# Nanobody edits at a mixed polar and nonpolar site on HypA

A surface that mixes carboxylates, aliphatic side chains and exposed loop backbone poses a problem of balance, because any polar group that a binder strips of water needs a new partner. Such a site was examined on HypA, the hydrogenase maturation nickel metallochaperone, from Erythrobacteraceae. All structures and outcomes below were computed, with each design judged at its predicted interface, and none was measured.

Target sequence: MHETGIVRGLVRHLDALAQDAGAIAIDRVHVSLGALSQFSPAHFREHFEEEIEGTIAQGAQLEIEEASDPADPDALHVVIRSVDLDIPDDAS

Starting nanobody (VHH) sequence: QVQLVETGGGLVQPGGSLRLSCTASGFTFSKKAMTWYRQAPGKQRELVAVIFSKDGRANYTDSVRGRFTISRDNTKNMVYLQMNSLKPEDTAVYYCNVFKSDSWGQGTQVTVSS

Backbone model:
Amino acid sequence: MHETGIVRGLVRHLDALAQDAGAIAIDRVHVSLGALSQFSPAHFREHFEEEIEGTIAQGAQLEIEEASDPADPDALHVVIRSVDLDIPDDAS
Amino acid sequence: QVQLVETGGGLVQPGGSLRLSCTASGFTFSKKAMTWYRQAPGKQRELVAVIFSKDGRANYTDSVRGRFTISRDNTKNMVYLQMNSLKPEDTAVYYCNVFKSDSWGQGTQVTVSS
Repeated sequence: MHETGIVRGLVRHLDALAQDAGAIAIDRVHVSLGALSQFSPAHFREHFEEEIEGTIAQGAQLEIEEASDPADPDALHVVIRSVDLDIPDDAS
Repeated sequence: QVQLVETGGGLVQPGGSLRLSCTASGFTFSKKAMTWYRQAPGKQRELVAVIFSKDGRANYTDSVRGRFTISRDNTKNMVYLQMNSLKPEDTAVYYCNVFKSDSWGQGTQVTVSS
């Protein structure tokens, strides 16, 4: 249950980033799973792909990096590394 | 299997209006973001509008913003595109689809010409 809440928070953050940028879609999301985050890549992908249905992130490609350093400041967290946005040509 | 049927296209004069309809089946319609795309002769297919299912928001490309309105009816599994103030550059075959899907219907032709 706490995993669902973490993923929902990430998807809300992605939605806000896309809105602020004037994007019409999110094409790709790159996340890092902290060494102590207690997510496996498969477990994270399952929750993420379910949560993005019906949102601006629907159909986005998910790249997952596993961090290995438990002393990293982000070791307990899931961190968004990058997002590829589909912004209309004349977005300004 | 996903099935998409577009209707409502036709020939109109510049400044006119059309309403396109899309009947969808073969998936859980209420859970999916839905789109309209268009393809003009000699051009690649381009996104026109998207409507999200979780919050009902819609996004549009700049060339149609303020003129087109996407909507949906989850009880009828239908998506609509209300097109107002039509211009010759809106001439294209229009397709509805599930957002980011590769399943396509036959489309409906819209021709804007005097």

Numbering is sequential along each chain and follows no antibody scheme. Each variant was compared with its parent, the best design up to that point, and edited residues always belong to the binder.

## The three CDR loops

The starting design could not be placed reliably on the target, so its residues had no assignable contacts. One of them, in CDR3, received the edit Val98Ser. Next to the parent, this variant was predicted to bind worse. Its position also remained uncertain, leaving the loss unexplained.

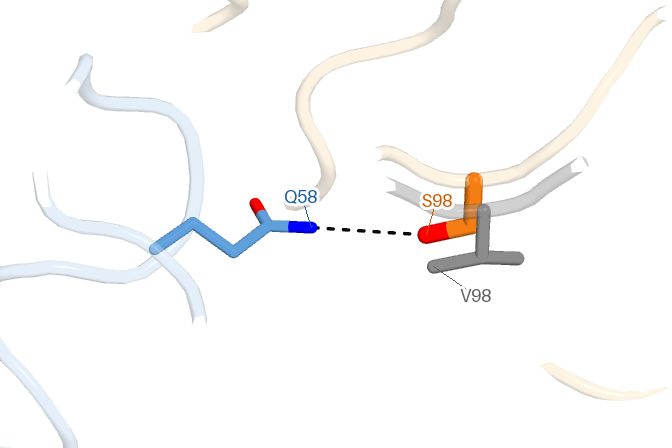
Val98Ser near target Gln58, with the old side chain in gray, the new one in orange and target residues in blue. The close-ups each come from a single predicted structure, whose polar contacts are dashed; the description keeps to bonds found in a majority of the models.

Ser53Leu enlarged a CDR2 residue with no established partner. Compared with the parent, it was predicted to leave affinity about the same. Leu53 lay against target Gly54 and formed a backbone hydrogen bond with it, but the edit was not carried forward.

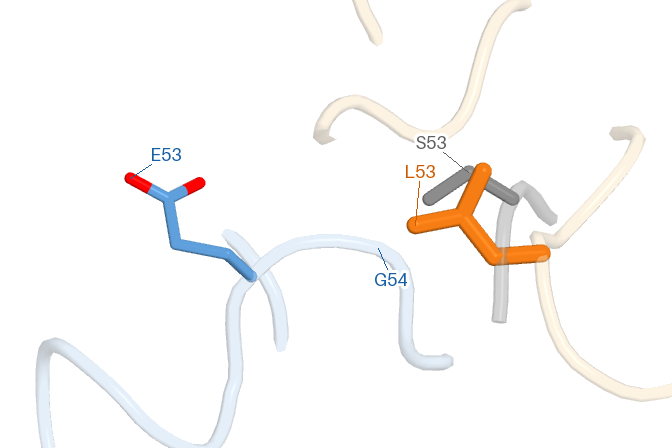
Ser53Leu with target Glu53 and Gly54.

Phe52Trp expanded the neighboring aromatic residue, whose contacts were likewise unknown. In terms of predicted binding, it was a step backward from the parent. No dependable pose emerged, although the indole may have been too bulky.

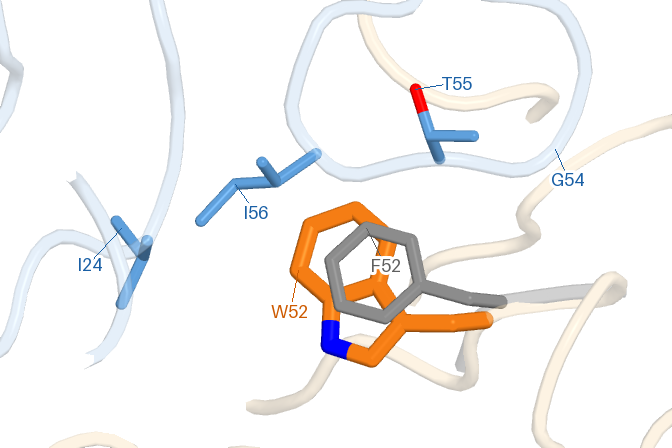
Phe52Trp with target Ile24, Gly54, Thr55 and Ile56.

Ala58Thr in CDR2 and Phe99Lys in CDR3 together replaced two nonpolar residues without defined contacts. Recognition of the target was expected to deteriorate. The complex stayed unresolved, and neither edit could be blamed individually.

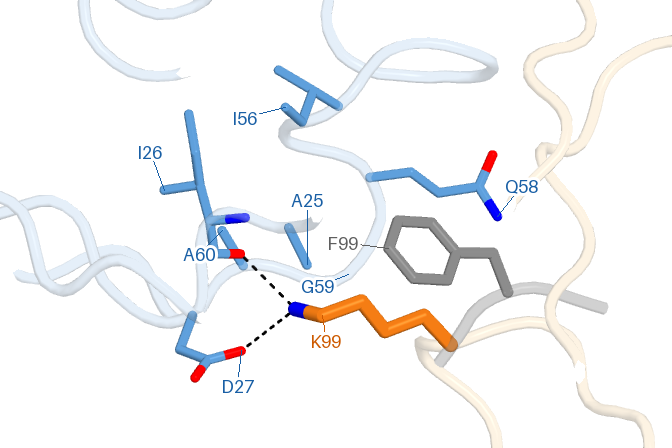
Phe99Lys with target Ala25 to Asp27, Ile56 and Gln58 to Ala60.

Ser53Gly removed the side chain of the still unplaced serine. After this edit, the binder was predicted to hold the target more loosely than the parent did. Added loop flexibility was a possible cause, but there was no reliable pose to support it.

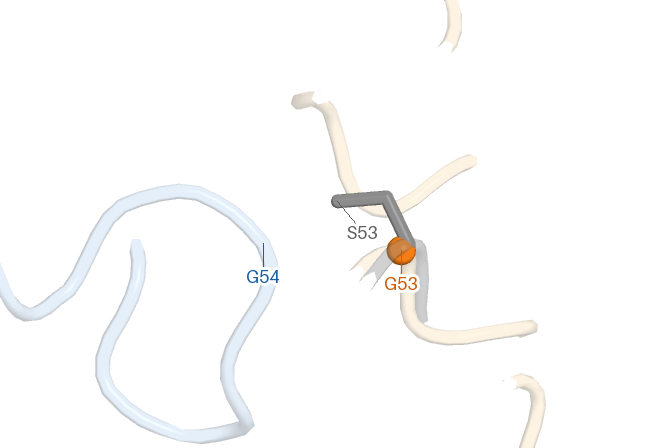
Ser53Gly with target Gly54.

Ala33Leu added bulk at a CDR1 position with no known partner. With it, the modelled hold on the target loosened. The binding mode was again too uncertain to show why.

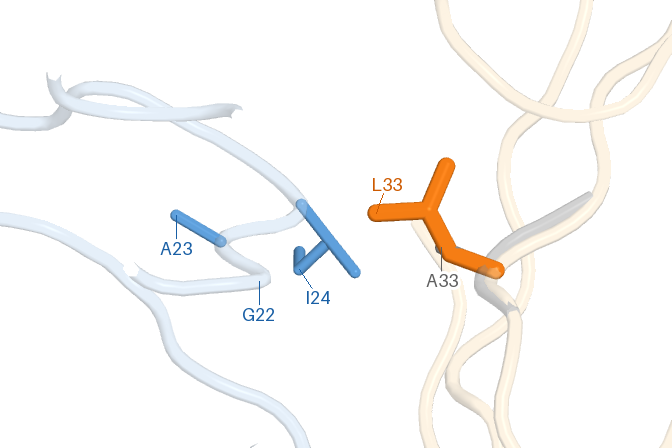
Ala33Leu with target Gly22, Ala23 and Ile24, the old binder being overlaid on the new pose.

## CDR2 and CDR3 at the target's Gly54 loop and Ile24 strand

Lys54Val and Phe99Met jointly changed two residues whose contacts were undefined. Next to the parent, this variant was predicted to bind far better, and it became the new parent. Val54 rested on target Gly54 and Thr55, while Met99 lay against target Ile56 and Gln58 and hydrogen-bonded to Gln58 through its backbone. A compact valine and a flexible methionine plausibly let both loops settle onto this uncharged stretch, although their contributions were not separated.

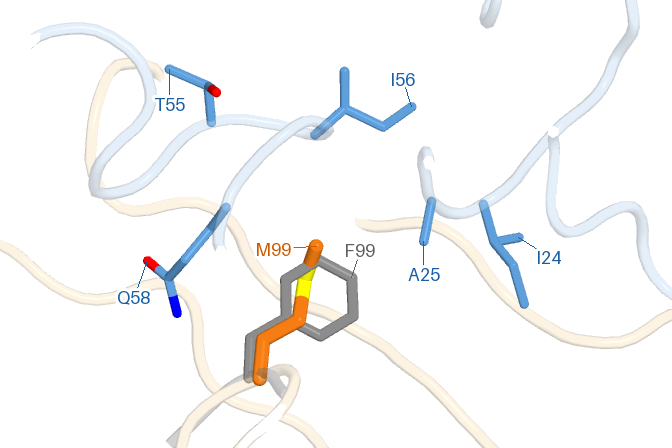
Phe99Met with target Ile24, Ala25, Thr55, Ile56 and Gln58.

Phe52Leu replaced a ring that now contacted target Thr55 and Ile56. Compared with the parent, it was predicted to enhance affinity, and it was retained. Leu52 kept both partners, and binder Val54 gained a backbone hydrogen bond to target Gly54. Binder Val50 and Asp62 also reached target Ile24 and Asp90, respectively. The smaller side chain probably allowed a closer approach, consistent with the earlier result for tryptophan.

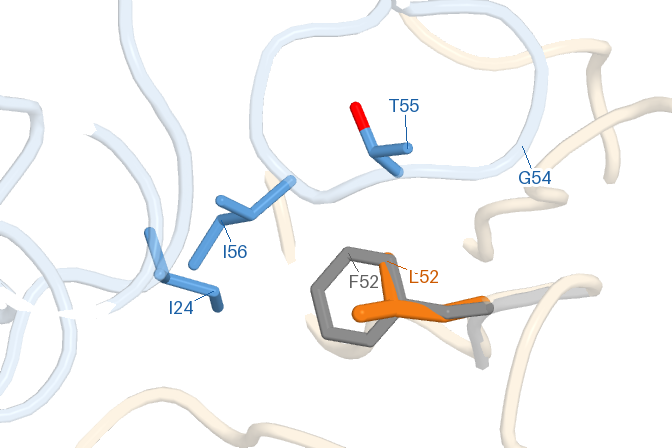
Phe52Leu with target Ile24, Gly54, Thr55 and Ile56.

Asn59Phe replaced a CDR2 amide that lay against target Ile24. In terms of predicted binding, it was an improvement, and it joined the parent. Phe59 spanned target Ile24 and Ile56, and binder Met99 added target Ala25, although binder Val50 lost Ile24. The ring presumably covered the two isoleucines better than a small polar group could.

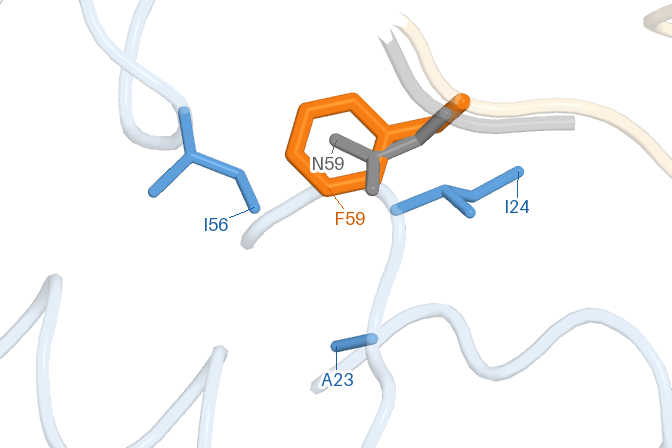
Asn59Phe with target Ala23, Ile24 and Ile56.

Leu52Arg introduced a charge where leucine touched target Thr55 and Ile56. Recognition was expected to deteriorate sharply. The binder could no longer be placed with confidence, perhaps because a long, strongly hydrated side chain did not suit this largely nonpolar spot.

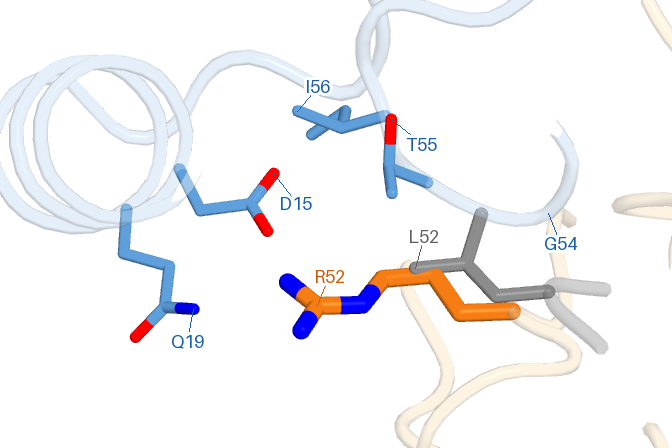
Leu52Arg with target Asp15, Gln19, Gly54, Thr55 and Ile56.

## The Asp15 helix, the Asp27 strand and the adjoining loop

Arg57Lys exchanged the CDR2 cation that formed a salt bridge with Asp15 in a target helix. After this edit, the binder was predicted to hold on more loosely than the parent. Lys57 lost the bridge and only grazed target Gln19. Positive charge alone thus appeared insufficient without the reach and geometry of the guanidinium group.

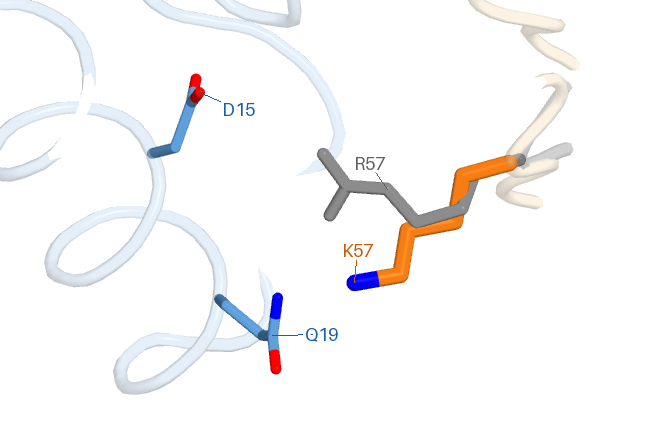
Arg57Lys with target Asp15 and Gln19.

Val54Lys and Met99Arg were made together. Val54 had engaged target Gly54 and Thr55, and Met99 had engaged Ala25, Ile56 and Gln58. With the pair, the modelled hold loosened greatly. Lys54 turned to target Glu51, forming a salt bridge and a hydrogen bond to its backbone. Arg99 kept Ala25, bonded to the backbone of target Ile26 and paired with target Asp27, while binder Lys100 lost its own bridge to Asp27. The new ion pairs apparently could not repay the lost loop contacts, though neither edit was tested alone.

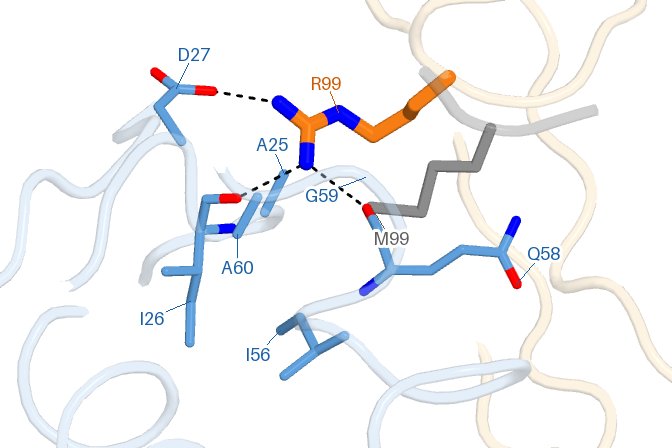
Met99Arg with target Ala25 to Asp27, Ile56 and Gln58 to Ala60.

Ala33Pro altered a residue that sat against target Gly54 and made a backbone hydrogen bond to target Gln58. Next to the parent, the variant was predicted to bind far worse. It had no trustworthy pose. Proline lacks an amide hydrogen and constrains the chain, so it may have broken that bond or distorted CDR1.

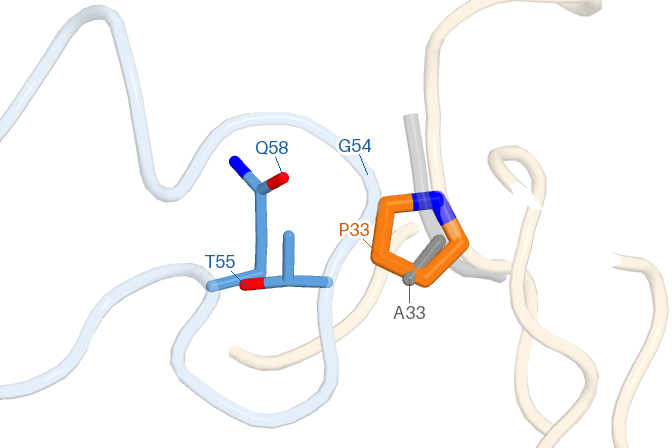
Ala33Pro with target Gly54, Thr55 and Gln58.

Ser53Tyr enlarged a residue whose backbone bonded to that of target Gly54. Compared with the parent, it was predicted to reduce affinity. Tyr53 kept the bond and added packing on Gly54, but binder Met99 lost target Ala25. The ring may have shifted the binder, and as with leucine, extra contact here brought no benefit.

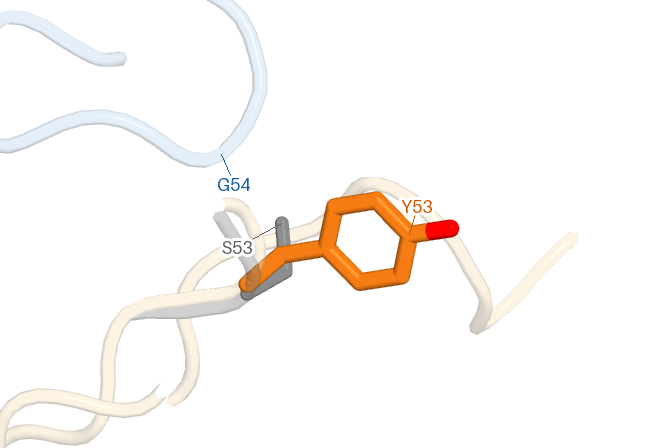
Ser53Tyr with target Gly54.

Arg57His and Phe59Ile together replaced the partner of target Asp15 and the ring covering target Ile24 and Ile56. In terms of predicted binding, this was a step backward. His57 had no lasting contact, whereas Ile59 kept both isoleucines. Binder Val50 and Thr61 reached target Ile24 and Pro88, respectively, but binder Val54 lost its bond to target Gly54. The missing salt bridge was a plausible cause, given the lysine result, but Phe59Ile may also have contributed.

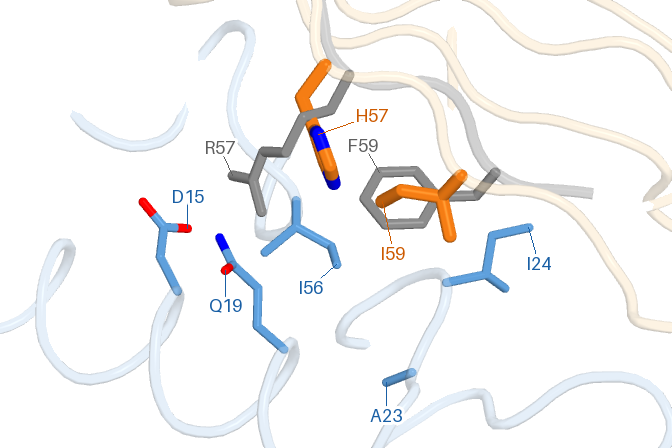
Arg57His and Phe59Ile with target Asp15, Gln19, Ala23, Ile24 and Ile56.

Lys32Tyr replaced the CDR1 residue that formed a salt bridge with target Glu53. Recognition was expected to deteriorate. Tyr32 hydrogen-bonded to Glu53 and lay against it and target Gln58, while binder Asp62 came near the like-charged target Asp90. A neutral hydrogen bond was probably a poor substitute for the ion pair.

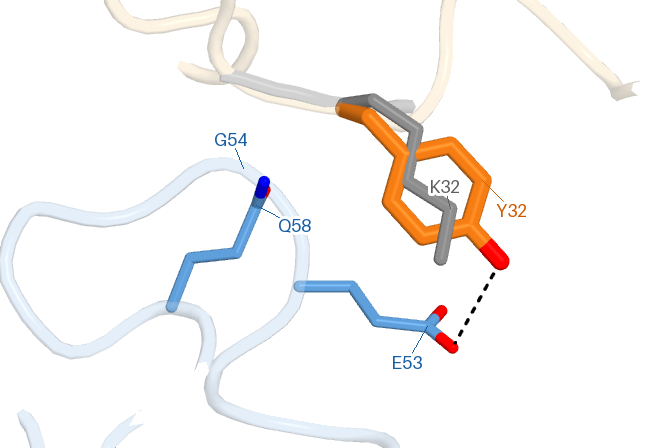
Lys32Tyr with target Glu53, Gly54 and Gln58.

## The complete interface

The best design carried Phe52Leu, Lys54Val, Asn59Phe and Phe99Met. It was predicted to bind far better than the starting nanobody, and its interface was modelled with confidence.

Final sequence: QVQLVETGGGLVQPGGSLRLSCTASGFTFSKKAMTWYRQAPGKQRELVAVILSVDGRAFYTDSVRGRFTISRDNTKNMVYLQMNSLKPEDTAVYYCNVMKSDSWGQGTQVTVSS

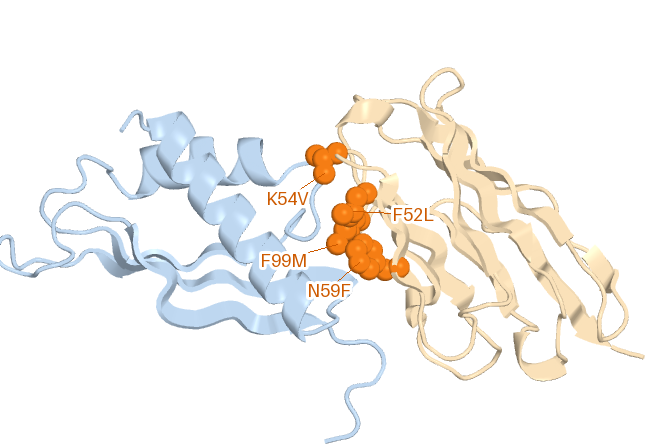
The final complex, with the target in pale blue, the binder in pale orange and side chains that differ from the start as orange spheres.

The predictions favored nonpolar coverage of target Ile24, Ala25 and the loop from Gly54 to Gln58. On the binder, this meant a medium aliphatic residue at 52, an aromatic ring at 59, and valine at 54 with methionine at 99, supported by framework Leu47 against Ile24. Backbone hydrogen bonds joined binder Lys31, Ser53 and Val54 to target Gly54, and binder Ala33 and Met99 to target Gln58. No tested replacement improved on the small Ala33 or Ser53.

Around this center, the models favored cations facing target carboxylates: Arg57 with Asp15, Lys32 with Glu53, and Lys100 with Asp27. Binder Asp62 remained close to target Asp89, a possible repulsion that was never tested. The predictions argued against tryptophan or arginine at 52, cations at 54 and 99 together, leucine or proline at 33, glycine or tyrosine at 53, and giving up the salt bridges at 32 and 57.